User: The target is a flagellar FlbD family protein.

Target sequence: MWIRLTRADGNIVTINTDYLVSIQDHGDRTLIVHTCGELLVLESQLALFEALRLQPIDRDGPKRDRRAELH

Starting minibinder: SLLSGPFHAIFALDKDGNVTAFRFLLAEPLPFEFTPEQQEEIARVAQEAIAEMKAAKSPEERQELYRRLIQRMRRMIDEFWRQQQ

Backbone model:
Amino acid sequence: MWIRLTRADGNIVTINTDYLVSIQDHGDRTLIVHTCGELLVLESQLALFEALRLQPIDRDGPKRDRRAELH
Amino acid sequence: SLLSGPFHAIFALDKDGNVTAFRFLLAEPLPFEFTPEQQEEIARVAQEAIAEMKAAKSPEERQELYRRLIQRMRRMIDEFWRQQQ
């Protein structure tokens, strides 16, 4: 899938999501890490969550006693 | 192996570099859901690998680190599936 992003300098870049590795909250920017490099974009991490259909990690992990009983 | 063919993974990180969300891009859906403990293990492995990728000296090193991460993820998912059968 191809997505259109806006670099911090205002230039438009199109990224193939097959090469995306991570998106990181970077304040008023979002840091994109891909297989060939990195770039900062103006789009929020939240907007990218929807476009990428990311699944949040279950935050109820501490409720499970098995994690507290390390072997 | 449960997974055949190529797959990719995308991770969301907070400001501190902790993984808060992820998605595997697979040819076919997984036949199971990850437990919270399994999600945390995926997150820990991914956080370390992404930090290494950011420190990579070249695109070739970055691609190799990503390939190793994906191979590690395949082994983890296969083991998680075996544990749930």

Expert: Every structure and binding outcome here is a computed prediction, not a measurement.

User: How would the binder mutations G17I, E40D and R62F change the interaction?

Expert: They are predicted to weaken it, so the starting design remains the running best. Binder R62, in helix 2, lies against target T35, C36 and G37 and forms a salt bridge with E38. Uncharged phenylalanine trades all this for contact with target V33, and binder K54 loses its contacts too. The other mutated positions only graze the target, making R62F the likeliest cause.

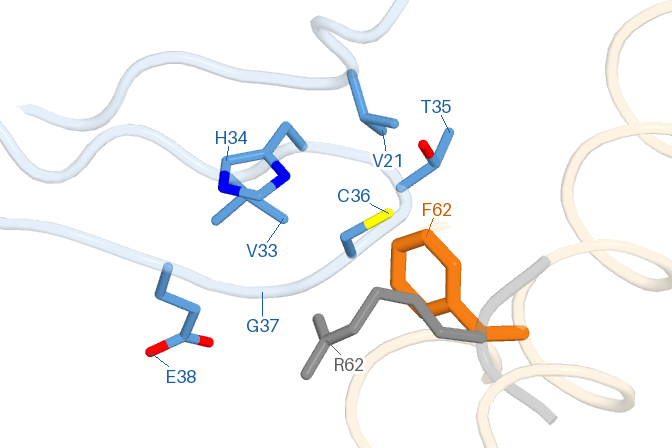
R62F near target V33 and T35 to E38, with the old side chain gray, the new one orange and target residues blue. In every panel, a dashed line is a polar contact in that particular model; the text goes by what most predictions agree on, which may be fewer bonds.

User: In what direction, if any, would F11E, A21V and I50L move binding?

Expert: Sharply downward, by prediction, so they are dropped. In the running best, F11 in strand 1 pairs its backbone with target V21 and I23, A21 in strand 2 meets target F49, and I50 in helix 1 meets target S22. The variant cannot be placed reliably, so its contacts offer no explanation.

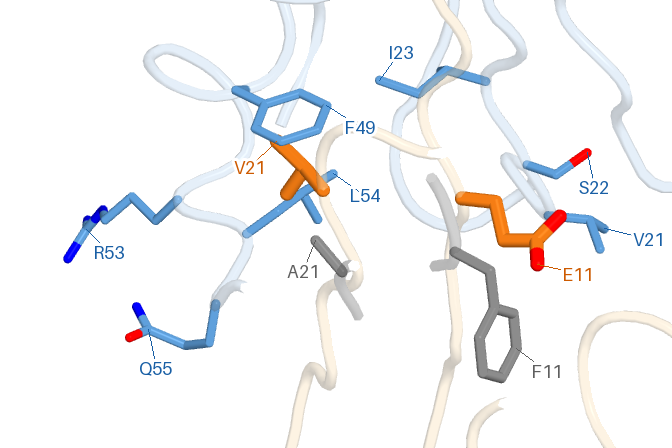
A21V and F11E laid onto the earlier design's pose, near target V21, I23 and F49.

User: Is combining L13I, I50V and R62E favorable?

Expert: No, it is predicted to be very unfavorable. Binder I13 keeps leucine's backbone bonds, but the shorter V50 no longer rests on target S22. Binder E62 puts a negative charge beside target E38, plausibly turning attraction into repulsion.

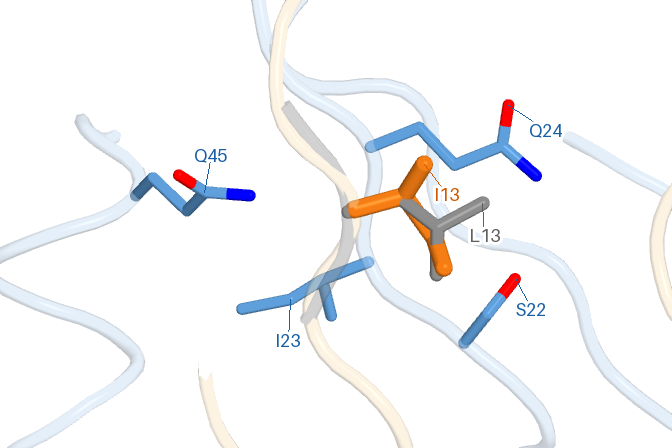
L13I beside target I23, Q24 and Q45.

User: Should I prioritize a binder with A21F, F22E and Y66H?

Expert: No, predicted binding falls steeply. Originally, binder A21 touches target F49, binder F22 covers target I57, and binder Y66 sits on target V21 and T35. Added bulk or polarity may disturb these largely nonpolar contacts, but no trustworthy bound structure emerges to support that.

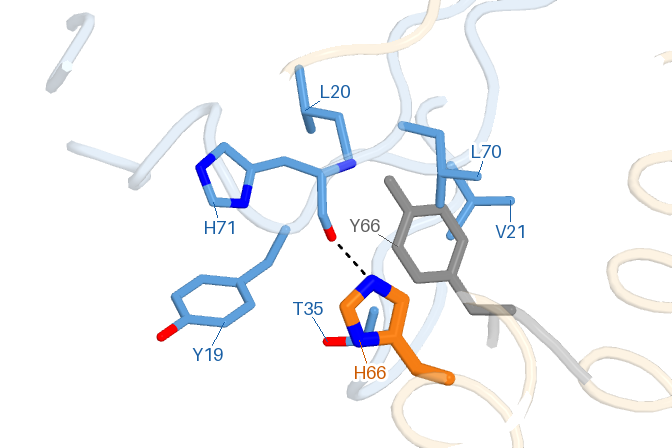
Y66H near target V21 and T35.

User: Do D16N, K54R and P59V weaken the interaction?

Expert: No, the modelled interaction tightens, and this becomes the running best. In helix 1, R54 gives up lysine's hydrogen bond to target Q24, keeps contact with V33 and gains a salt bridge with E38. Binder V59 settles against target C36, which proline only brushes, while binder N16 stays peripheral. Binder R62 also gains a hydrogen bond to the target's H34 backbone. Both charge pairing and packing may contribute.

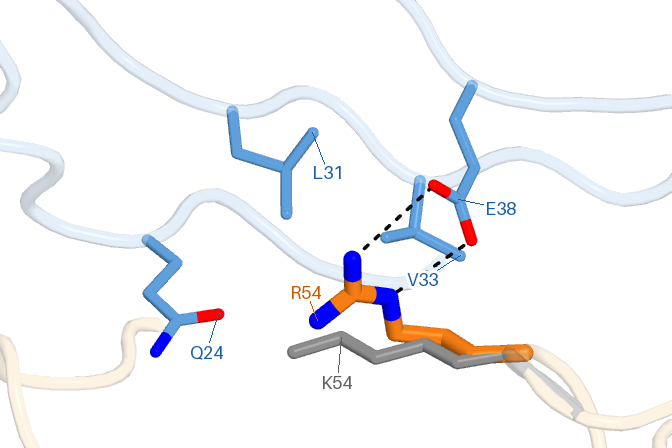
K54R among target Q24, V33 and E38.

User: Do A9L and R54Y push affinity up or down?

Expert: Down, in the prediction, so neither is kept. Binder position 9 hardly engages the target either way. Binder Y54 touches target L31 and E38 but cannot form a salt bridge, and binder R62 loses its bond to target H34. Contact alone seems a poor substitute for charge here.

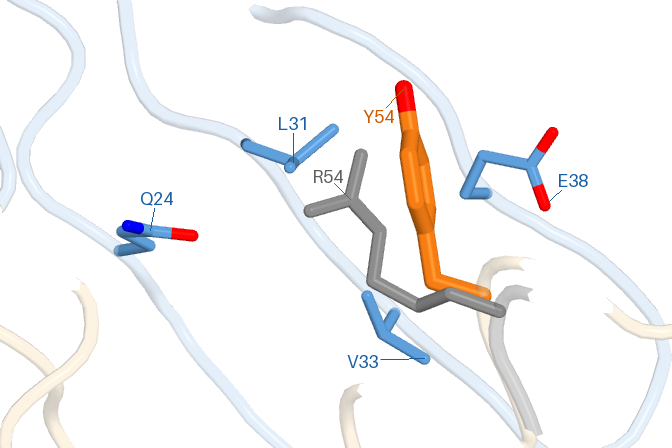
R54Y near target L31, V33 and E38.

User: What would F11I and K15H do to the interaction?

Expert: They are expected to weaken it greatly. Binder I11 preserves the strand pairing, but H15 loses the loop's contact with target D25 and its backbone hydrogen bond to Q24. Binder Q39 also lets go of target I57 and D58. The trial cannot apportion the loss between the mutations.

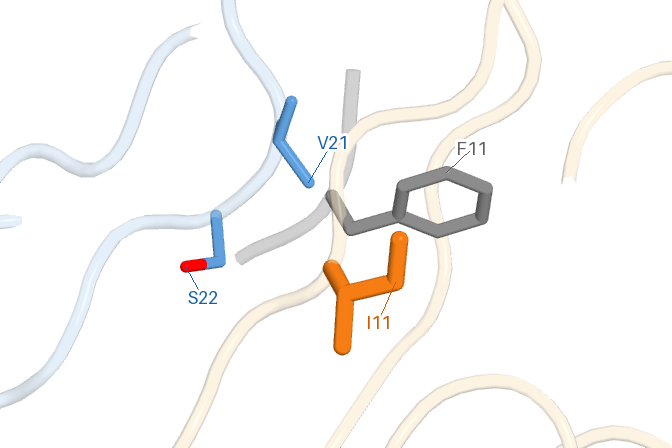
F11I beside target V21 and S22.

User: Which way, if any, would A21G and M73L move binding?

Expert: Upward, by prediction, and both join the running best. Binder G21 loses alanine's packing against target F49 and only skims that residue and Q55 to I57. Position 73, in helix 2, has no consistent target contact before or after. The contacts do not explain the gain.

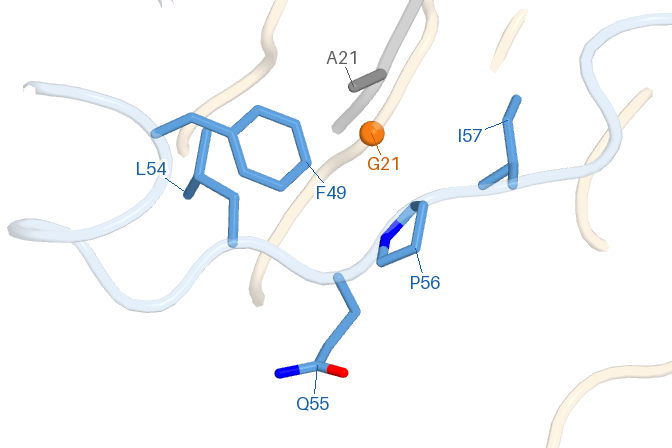
A21G near target F49 and L54 to I57.

User: Are R23M and R62A favorable together?

Expert: No, they are computed to be strongly unfavorable. Binder R23, in strand 2, hydrogen-bonds to the target's L52 backbone and lies along R53 and L54. Methionine loses that bond and meets target F49, L52 and A68 as the binder shifts. Meanwhile, binder A62 loses arginine's network around target E38. Either loss could matter.

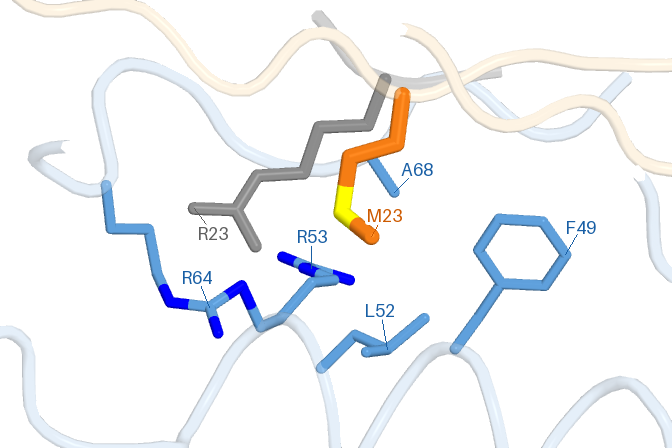
R23M near target F49, L52 and A68, with the old binder laid onto the new pose.

User: Should F11V, A12S and E40L be a priority?

Expert: No, expected binding falls. Binder S12 keeps alanine's contacts with target I23 and F49 and adds a hydrogen bond to Q45. Binder V11 retains its backbone pairing and L40 remains marginal, though V19 loses target I57. A hydroxyl may be costly in this nonpolar spot, but the contacts give no clear cause.

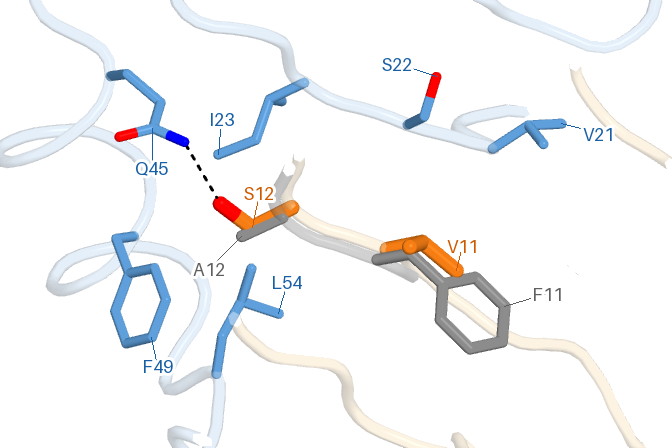
A12S and F11V near target V21, I23, Q45 and F49.

User: Do Q39L and E40S weaken the interaction?

Expert: No, the predicted interaction is essentially unaffected, and the running best stands. Binder position 39 loosens its contact with target I57, position 40 stays at the fringe, and I50 gains contact with target S22. This stretch of helix 1 appears tolerant.

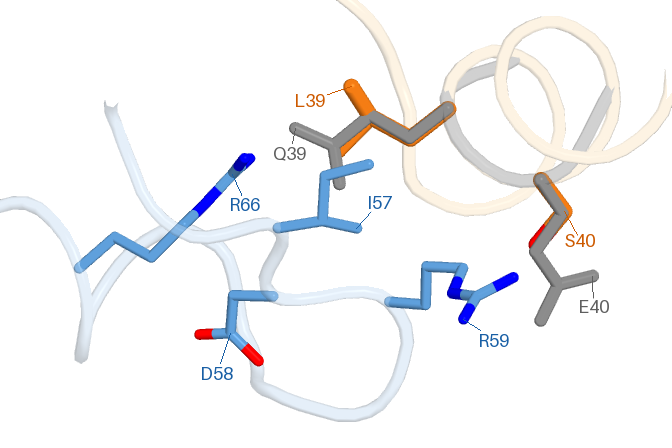
Q39L and E40S near target I57 to R59, with the old binder laid onto the new pose.

User: Would F11T and L13Y raise or lower affinity?

Expert: They lower predicted affinity considerably. Both binder positions keep their backbone bonds, and Y13 adds contact with target S22, but binder R62 loses its salt bridge with target E38. That indirect loss may contribute, and intact strand pairing is apparently not enough.

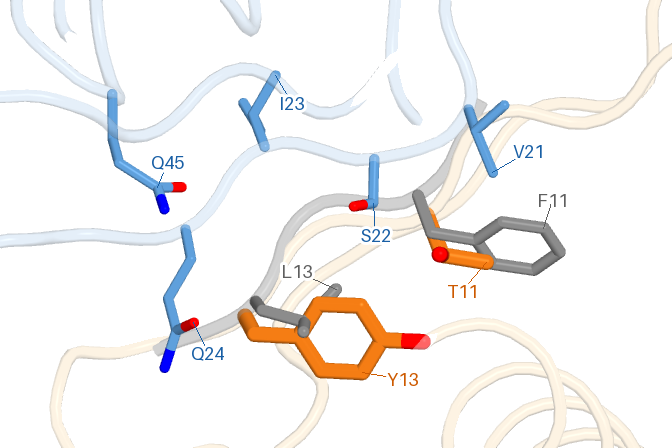
L13Y and F11T beside target V21 to Q24 and Q45.

User: How would R23F and Y66F alter the interaction?

Expert: They would weaken it markedly, in the model. Binder F66 keeps tyrosine's contacts with target V21 and T35. Binder F23 loses the hydrogen bond to target L52 and picks up F49 and R67. The binder moves, breaking the backbone pairing of its T20 with target I57. As with R23M, this suggests that arginine helps hold strand 2 in place.

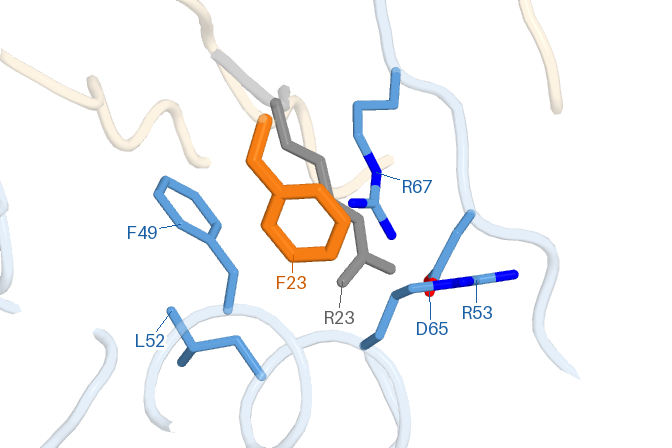
R23F near target F49, L52 and R67, with the old binder laid onto the new pose.

User: In what direction, if any, would I10V, A12E and R23I take binding?

Expert: Far downward, by prediction. Binder V10 exchanges target L54 for I23, while binder E12 loses target I23 and sets a charge against nonpolar F49. Replacing binder R23 again accompanies a shift, and strand 2 loses its backbone bonds to target Q55 and I57. Any of these mutations could contribute.

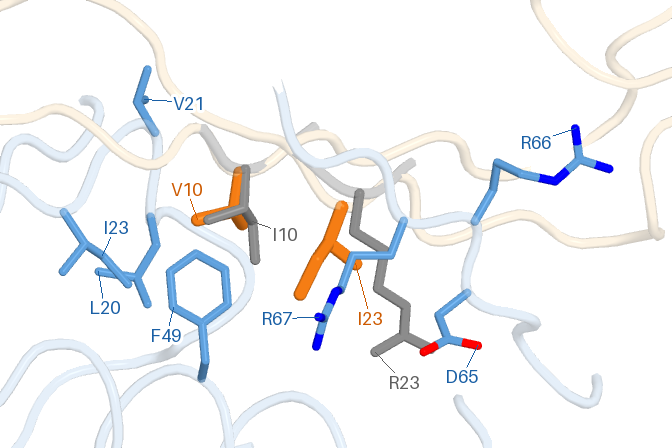
I10V and R23I near target L20, I23, F49 and R67, with the old binder laid onto the new pose.

User: Is the combination of A12G, E40D and Y66W favorable?

Expert: It is predicted to be neutral and is not carried forward. Binder G12 loosens contact with target I23 and F49, binder D40 stays marginal, and binder W66 still covers target V21 and T35. Each may be tolerated, or their effects may cancel.

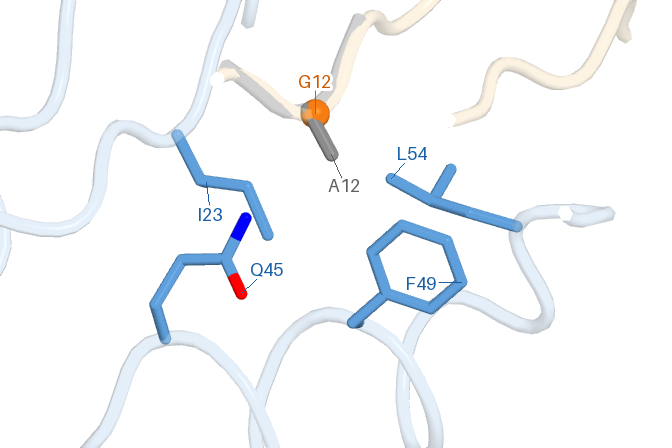
A12G near target I23 and F49.

User: Should I prioritize D14Y with E40D?

Expert: No, modelled binding drops sharply. Binder Y14 keeps its backbone bond to target Q24, and binder D40 makes no lasting contact. Elsewhere, binder V19 loses target I57, and hydrogen bonds to target Q55 and H34 disappear. Since E40D also appears in a neutral trial, D14Y is the stronger suspect, perhaps because it reshapes the loop between the strands.

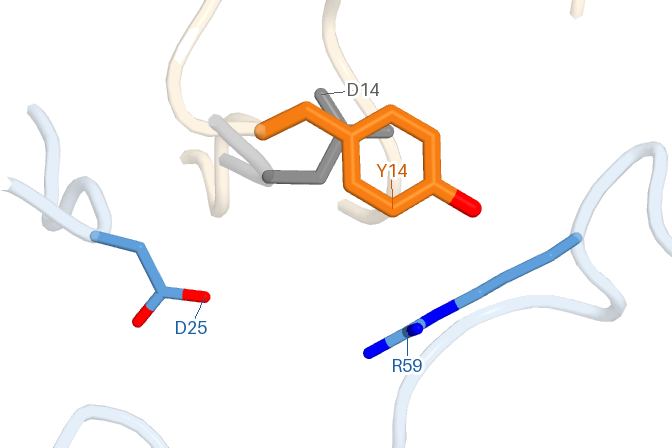
D14Y with target D25 and R59.

User: Do F22L and R62K send affinity up or down?

Expert: Down, as computed, so the running best stands. Binder L22 keeps the backbone bond to target Q55 and the contact with I57, though binder I10 loses target L52. Binder K62 retains only target G37, losing the E38 salt bridge and H34 hydrogen bond. Arginine's reach and branched hydrogen-bonding tip therefore seem to matter beyond its charge.

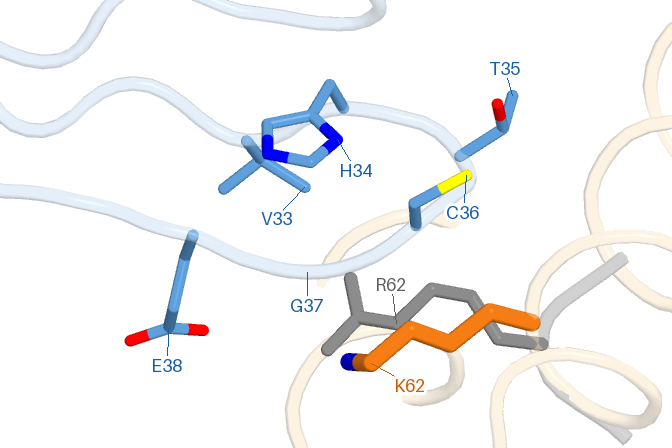
R62K beside target H34 to E38.

User: Which design is best overall?

Expert: The predictions favor the one carrying D16N, A21G, K54R, P59V and M73L, whose interface is modelled with confidence.

Final sequence: SLLSGPFHAIFALDKNGNVTGFRFLLAEPLPFEFTPEQQEEIARVAQEAIAEMRAAKSVEERQELYRRLIQRLRRMIDEFWRQQQ

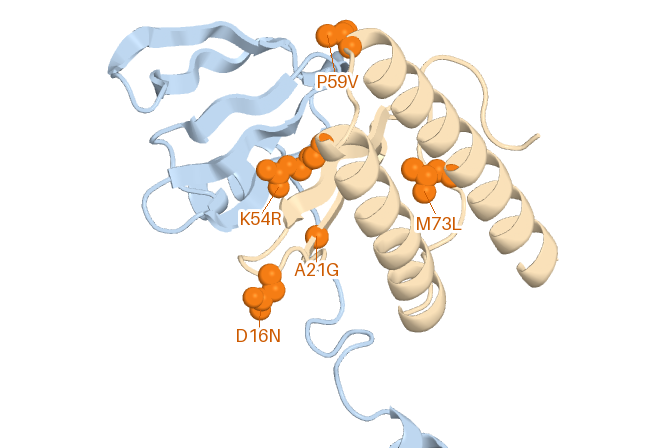
The final complex, with the target pale blue, the binder pale orange and side chains that differ from the start as orange spheres.

User: What does this target want from a binder?

Expert: The predictions favor two strands paired with the target's backbone: binder F11 and L13 along target V21, I23 and D25, and binder T20 and F22 along target I57 and Q55. Nonpolar side chains support them, with binder I10 against target L20, L52 and L54, small residues at binder positions 12 and 21 near target F49, and a large aromatic at binder position 66 over target V21 and T35.

They also favor arginine at binder positions 54 and 62, both pairing with target E38, and at 23, bonding to the target's L52 backbone. Because the mutations come in groups, these individual preferences are inferences. On that basis, avoid replacing those arginines, putting bulk at binder position 21 or charge at 12, and changing binder F11 or D14, even where their backbone bonds survive.